# Editing a minibinder against a HypC-family chaperone

This site poses a problem of mixed chemistry: aromatic and aliphatic side chains lie across strands and loops, interspersed with a serine, a histidine and two acidic residues. A helical binder has to cover nonpolar surface while leaving polar groups with either water or a partner.

The target was a HypC/HybG/HupF family hydrogenase formation chaperone from Thermodesulfobacteriaceae, and the binder was a 70-residue minibinder. All structures and outcomes here were computed from models of the interface, not measured.

Target sequence: MCLAYPYQILEITGPFTAKATVDGVSKEIYISLIGEPLRPGDWVLVHVDFAIQKIDEKTALETLKAYYEIFSKQYI

Starting binder: SPEEEEEIKSLFDYLYRLAAKIAEENGDPIFASLIQKQLQEIEKAFAEGMPSKEILKELKRLIKVVKANQ

The two are predicted to dock like this:
């Protein structure tokens, strides 16, 4: 099972989709399964190009920090 | 048009089959479920009057996403 990873919404691109970014990587994702409106600046957890959960910015940054910490330990 | 509606039916059938394959063979039932839920959203939009050309565009976009992640 792939990790769900935080992305920040940049713009709504279609009836089902948005452009999202994290760490300089941008991609188009499906947002229609989120049960509430999304706006530029909102954060979501993404599994295989699908937003599965809206999260607040504090949670997103803490999640990213945790992933960065794991990755740095693997390179020691 | 009748040609567009025939293609729509064909692409829905294809995508539902791909979702079943992903659940069974790739061992990612979550991804398969997300594909199926998105197909249901596209079906709802079609029933609510989204033009056939826009439905085709959205089905082809979803196929690209699924193939990129197989």
């Amino acid at each position: 099972m792939c990790l769900a990873y935080p992305y920040q919404i940049l713009e709504i691109t279609g009836p089902f989709t948005a452009k999202a970014t994290v760490d300089g990587v941008s991609k188009e994702i499906y947002i229609s399964l989120i049960g509430e409106p999304l706006r530029p600046g909102d954060w979501v957890l993404v599994h295989v190009d699908f937003a599965i959960q809206k999260i607040d910015e504090k949670t997103a940054l803490e999640t990213l920090k945790a992933y960065y910490e794991i990755f740095s330990k693997q390179y020691i | 048009s009748p040609e567009e509606e025939e293609e729509i039916k064909s692409l829905f059938d294809y995508l539902y089959r791909l979702a079943a394959k992903i659940a069974e063979e790739n061992g990612d039932p979550i991804f398969a479920s997300l594909i199926q839920k998105q197909l249901q959203e596209i079906e709802k939009a079609f029933a609510e009057g989204m033009p056939s050309k826009e439905i085709l565009k959205e089905l082809k976009r979803l196929i690209k996403v699924v193939k990129a992640n197989q």

The binder met the target through helix 2, helix 3 and the loop between them. Each variant was made from, and compared with, the best design so far, called the parent. Edits always refer to binder positions.

## Variant 1: E58W

Glu58, on binder helix 3, rested against target Phe16 and was replaced by tryptophan. The result was a large predicted loss. The model could not place this variant reliably, so its contacts are unknown; the bulky indole may have been hard to accommodate.

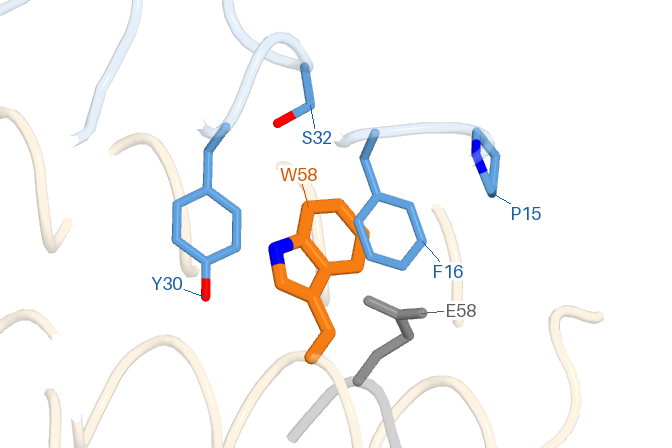
E58W beside target Pro15, Phe16, Tyr30 and Ser32, with the old side chain gray, the new one orange and target residues blue. In every panel, a dashed line is a polar contact in that particular model; a bond that most other predictions lack is treated as absent in the text.

## Variant 2: L34G

Glycine replaced Leu34 of helix 2, which lay against target Leu33, Phe50 and Ile52. Predicted affinity was about the same, and the parent was retained. Gly34 only grazed the target, but binder Asp28, Ile30 and Ile35 picked up target His47, Ile52 and Phe50, respectively, while binder Gln38 and Met50 lost some packing. Neighbors may have compensated for the missing leucine.

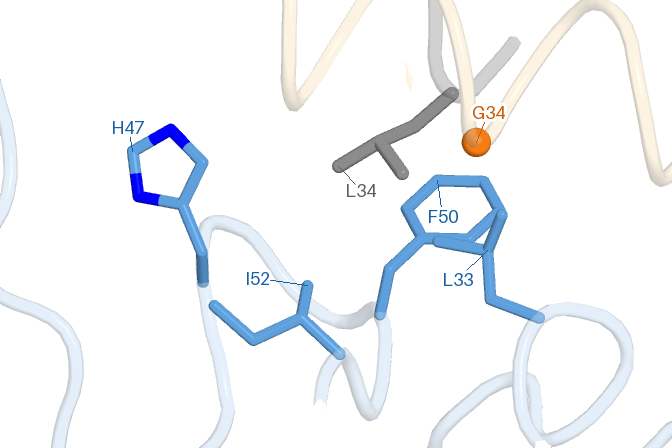
L34G with target Leu33, His47, Phe50 and Ile52.

## Variant 3: L34D+E41G+M50A+E58R

Binder Leu34 covered target Leu33, Phe50 and Ile52, while binder Glu41 made only glancing contact. Binder Met50 and Glu58 both touched target Phe16, with Met50 also reaching Pro15. With all four changed, the variant was much less likely to bind, by the model. No dependable complex emerged. Burying aspartate in a nonpolar patch is a plausible cost, though its effect was not isolated.

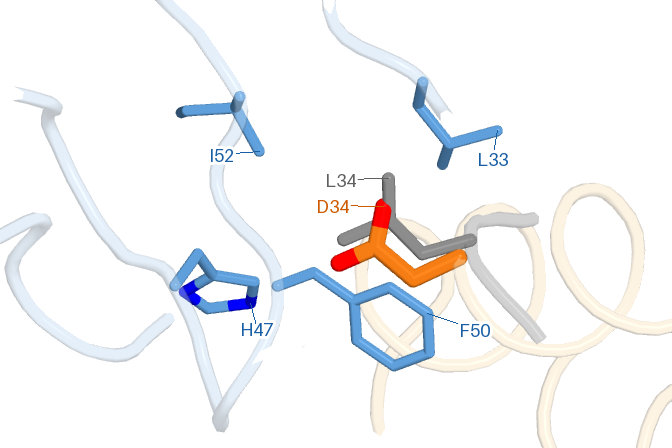
L34D, overlaid on the parent's pose, with target Leu33, His47, Phe50 and Ile52.

## Variant 4: F31M+Q38M+A45V+E54V

Binder Phe31 contacted target Val48 and Phe50. Binder Gln38 sat among target Phe16, Tyr30 and Phe50 and hydrogen-bonded to Ser32, whereas binder Ala45 and Glu54 scarcely reached the target. The predicted effect was strongly negative, and the binding arrangement became uncertain. Methionine cannot reproduce glutamine's hydrogen bonding, which is one possible cause among the four edits.

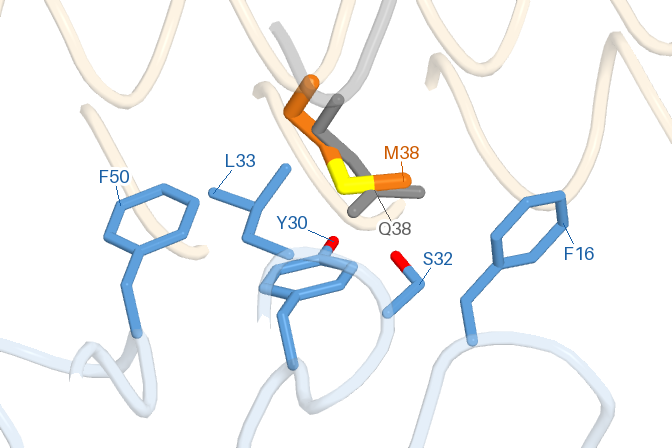
Q38M among target Phe16, Tyr30, Ser32, Leu33 and Phe50.

## Variant 5: M50W

Met50, in the binder's loop, leaned on target Pro15 and Phe16. Changing it to tryptophan left predicted affinity essentially unchanged, and the edit was not kept. Trp50 touched the same two residues, suggesting that this position had room for a larger group but little more to offer it.

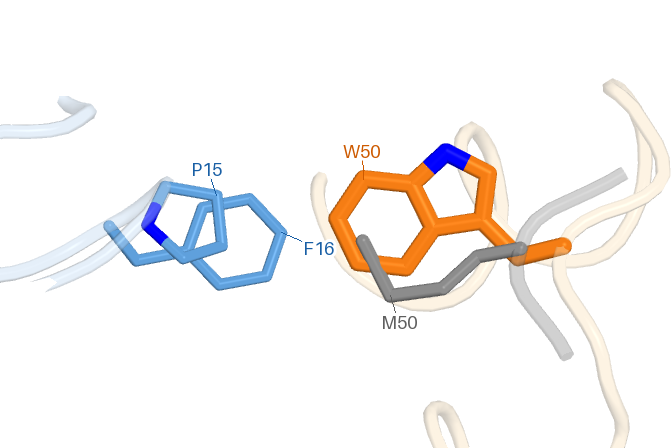
M50W next to target Pro15 and Phe16.

## Variant 6: E58F

Phenylalanine took the place of binder Glu58, beside target Phe16. This edit was expected to reduce affinity sharply. Yet Phe58 contacted target Pro15, Phe16 and Thr17 and made a backbone hydrogen bond to Tyr30. Binder Ile35 and Leu62 also gained target Phe50, while binder Val65 lost target Tyr30. These contacts do not explain the size of the loss, and they show that more packing need not mean a better prediction.

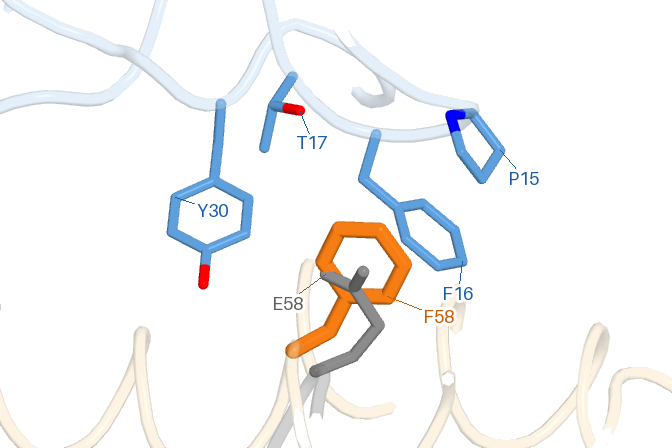
E58F with target Pro15, Phe16, Thr17 and Tyr30.

## Variant 7: R61K

Arg61 of helix 3, which formed a salt bridge with target Glu28, became lysine. Predicted affinity was higher, and this variant became the parent. Lys61 preserved the salt bridge, and binder Glu58 now also reached target Pro15. Lysine carries the same charge in a smaller group, which may have let the helix settle more favorably.

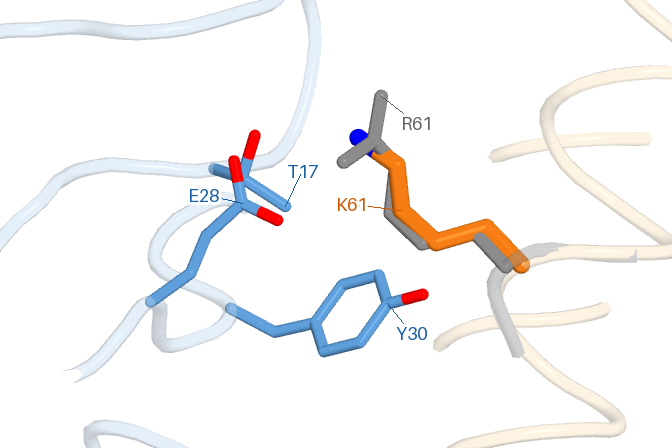
R61K near target Thr17, Glu28 and Tyr30.

## Variant 8: L34F+I42W+E58F+L62T

In the new parent, binder Leu34 touched target His47, Phe50 and Ile52. Binder Ile42 and Glu58 adjoined target Phe16, and binder Leu62 held target Tyr30 through packing and a backbone hydrogen bond. Editing all four brought a large predicted loss, with no trustworthy docking. Three new aromatic side chains may have crowded the interface, and E58F alone had already been unfavorable in the earlier parent.

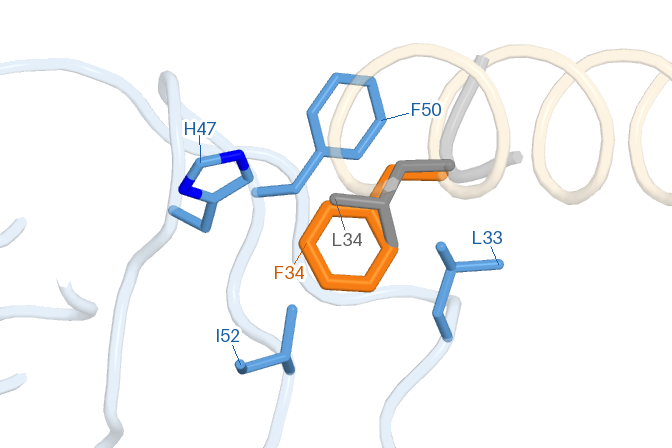
L34F, overlaid on the parent's pose, with target Leu33, His47, Phe50 and Ile52.

## Variant 9: F31D

Aspartate replaced the ring of binder Phe31, which lay on target Val48 and Phe50. By the model, this variant was far less likely to bind, and its position on the target was unresolved. A carboxylate is costly to strip of water, and these nonpolar side chains probably offered nothing in return.

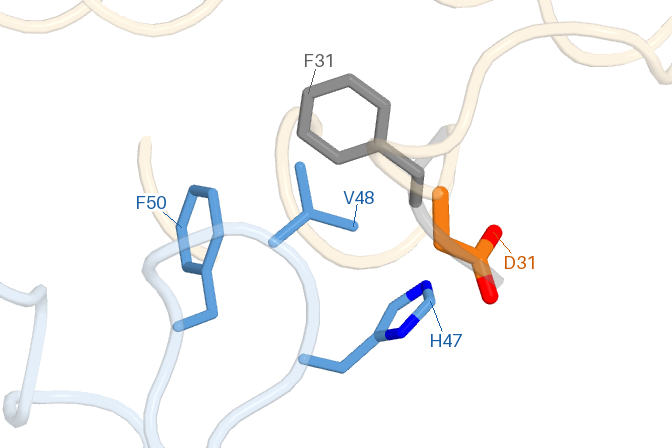
F31D, overlaid on the parent's pose, with target His47, Val48 and Phe50.

## Variant 10: N69G

Near the end of helix 3, Asn69 touched target Val48 and hydrogen-bonded to target Asp49. With glycine there, predicted affinity was lower. Gly69 lacked the hydrogen bond and only brushed Val48, and binder Glu58 lost target Pro15. Reduced contact or a looser helix end could account for the decline.

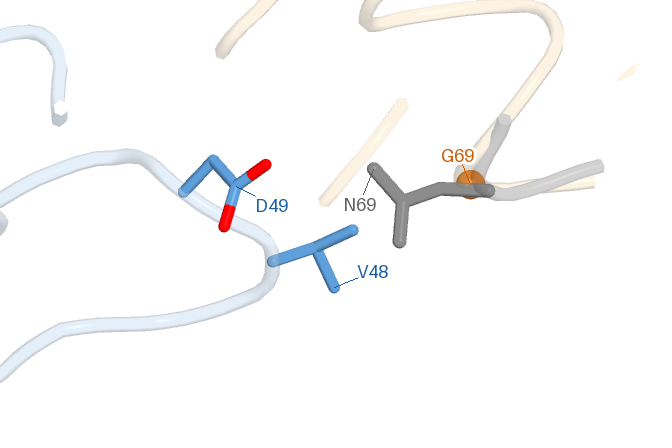
N69G beside target Val48 and Asp49.

## Variant 11: E41M

Glu41 of helix 2, which in this parent rested on target Phe16, was changed to methionine. The predicted effect was neutral, so the parent stayed. Met41 merely skimmed target Phe16, Ser32 and Leu33, and binder Ala45 lost its packing against Phe16. The position seemed too peripheral to reward a nonpolar side chain.

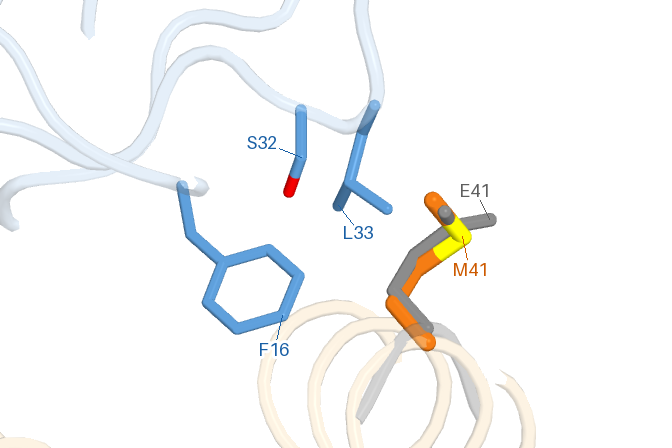
E41M with target Phe16, Ser32 and Leu33.

## Variant 12: F31W+E41Y+A45S+L62I

These edits changed binder Phe31, on target Val48 and Phe50; binder Glu41 and Ala45, on target Phe16; and binder Leu62, on target Tyr30. Together they gave a predicted loss.

Trp31 kept the old contacts and added a hydrogen bond to the backbone of target Val48, and Tyr41 met target Ser32. However, Ser45 hardly reached the target, Ile62 touched Tyr30 without the backbone hydrogen bond, and binder Ile30 lost target His47. The losses apparently outweighed the additions, although no single edit can be blamed.

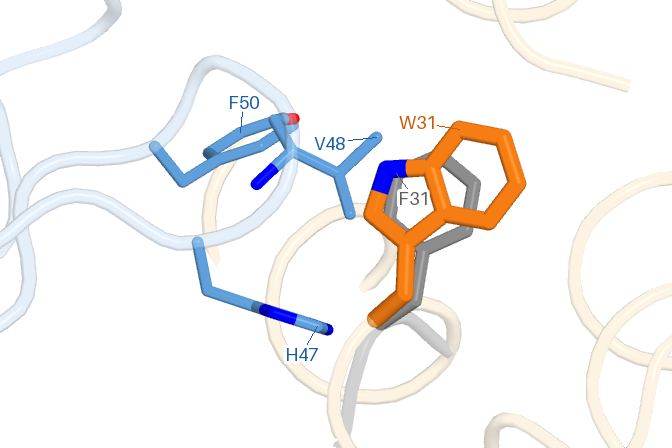
F31W against target His47, Val48 and Phe50.

## Variant 13: Q38M+I42V+E58V+K61R

Binder Gln38 hydrogen-bonded to target Ser32, binder Ile42 and Glu58 lay against target Phe16, and binder Lys61 paired with target Glu28. Replacing them was expected to reduce affinity greatly, and no reliable complex was obtained. The variant reversed the favorable R61K edit, removed the Gln38 amide and shortened two side chains at Phe16, any of which may have contributed.

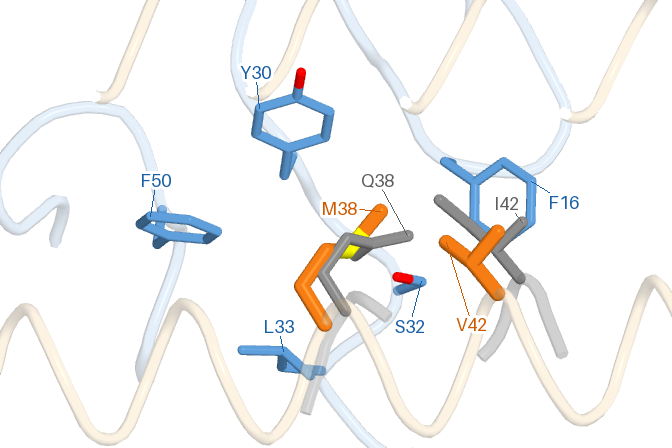
Q38M and I42V with target Phe16, Tyr30, Ser32, Leu33 and Phe50.

## Variant 14: F31Y+Q38Y+E41M+K61N

In the parent, binder Phe31 covered target Val48 and Phe50, and binder Glu41 touched target Phe16. Binder Gln38 and Lys61 made the polar links to target Ser32 and Glu28. After the four edits, predicted affinity was much lower.

Both tyrosines packed against the target and Met41 touched Ser32, but Tyr38 made no hydrogen bond to that serine. Asn61 traded the salt bridge for hydrogen bonds to target Glu28 and Tyr30, and packing around target Pro15 and Phe16 thinned. Aromatic contact may have been a poor substitute for the original polar links.

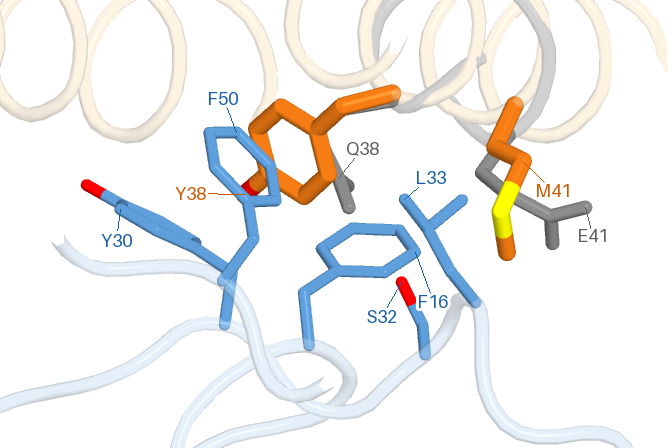
Q38Y and E41M with target Phe16, Tyr30, Ser32, Leu33 and Phe50.

## Variant 15: K61P

Proline replaced binder Lys61, the partner of target Glu28. A large predicted loss followed. Pro61 formed no salt bridge and only grazed target Tyr30. Binder Glu58 and Leu62 gained contacts, while binder Gln38, Val65 and Asn69 lost links to target Phe16, Tyr30 and Asp49, respectively. Proline lacks both a charge and a backbone NH, so it probably disturbed helix 3 as well as the ion pair.

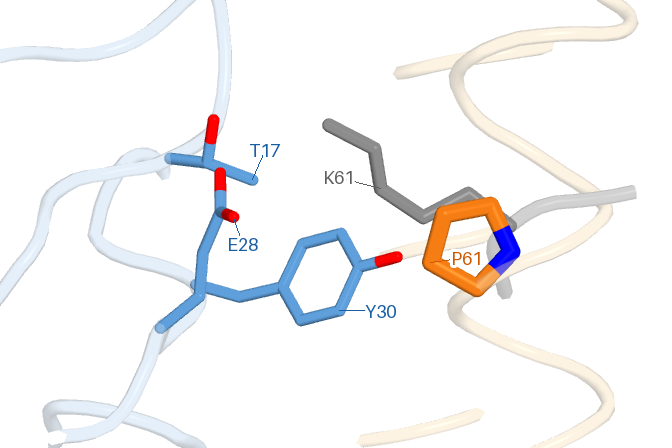
K61P near target Thr17, Glu28 and Tyr30.

## Variant 16: I30F+F31L+I42M+F46L

All four edits lay on helix 2. Binder Ile30 touched target Met1 and His47, binder Phe31 touched target Val48 and Phe50, and binder Ile42 touched target Phe16; Phe46 had no consistent target contact. The predicted effect was positive, and the variant became the parent.

Phe30 now lay on target His47 and Ile52, Leu31 added His47 to the old contacts, Met42 stayed on Phe16, and Leu46 remained off the interface. Binder Ile55 gained target Phe16 as binder Gln38 lost it, and binder Asn69 lost its hydrogen bond to target Asp49. Moving the ring one position along may have improved the fit around His47, but the credit belongs to the set.

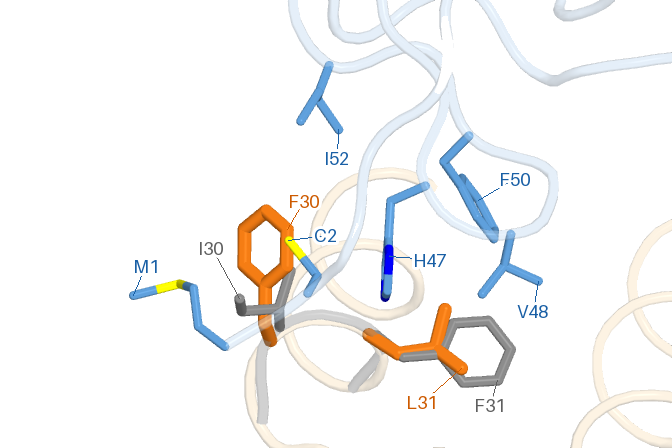
F31L and I30F with target Met1, Cys2, His47, Val48, Phe50 and Ile52.

## Variant 17: K37R

Lys37 of helix 2, which lay along target Leu33, became arginine. The variant was about as likely to bind as its parent, by the model, and was not adopted. Arg37 kept the same contact, and binder Glu41 picked up target Ser32. With no salt bridge involved, either side chain's aliphatic stem probably served equally well.

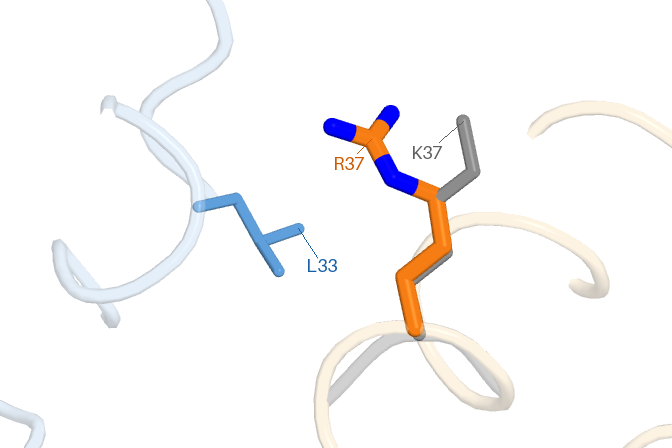
K37R beside target Leu33.

## The final design

The best design was variant 16, carrying I30F+F31L+I42M+F46L+R61K. It showed a large predicted gain over the start, and its interface was modelled with confidence.

Final binder: SPEEEEEIKSLFDYLYRLAAKIAEENGDPFLASLIQKQLQEMEKALAEGMPSKEILKELKKLIKVVKANQ

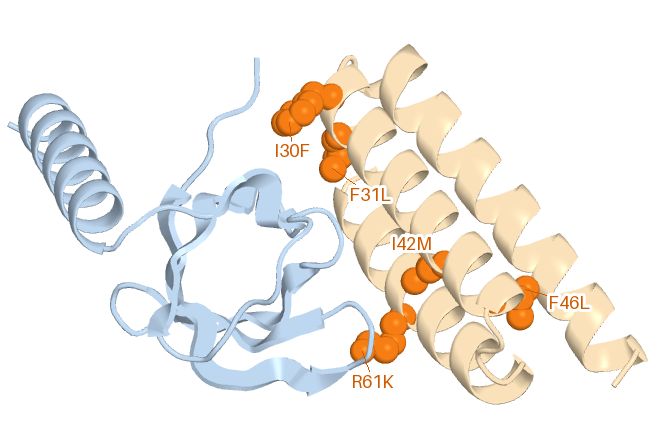
The final complex, with the target pale blue, the binder pale orange and side chains that differ from the start as orange spheres.

## What this target wants from a binder

The predictions favored nonpolar cover for target His47, Val48, Phe50 and Ile52, supplied by binder Phe30, Leu31, Leu34 and Ile35, although Leu34 could be spared in the starting design. A second cluster, binder Met42, Ala45, Met50, Ile55 and Glu58, surrounded target Phe16, while binder Leu62 and Val65 covered target Tyr30.

They also favored specific polar partners: a positive charge at binder position 61 for target Glu28, preferably lysine, and probably glutamine at 38 for target Ser32, though that residue was changed only in combinations. Asparagine was preferred to glycine at binder position 69.

The edits to avoid, by the model, were aspartate at 31, an aromatic ring at 58 and proline at 61. Single substitutions at 37, 41 and 50 made little predicted difference, and extra bulk or contact alone was no guarantee of higher predicted affinity.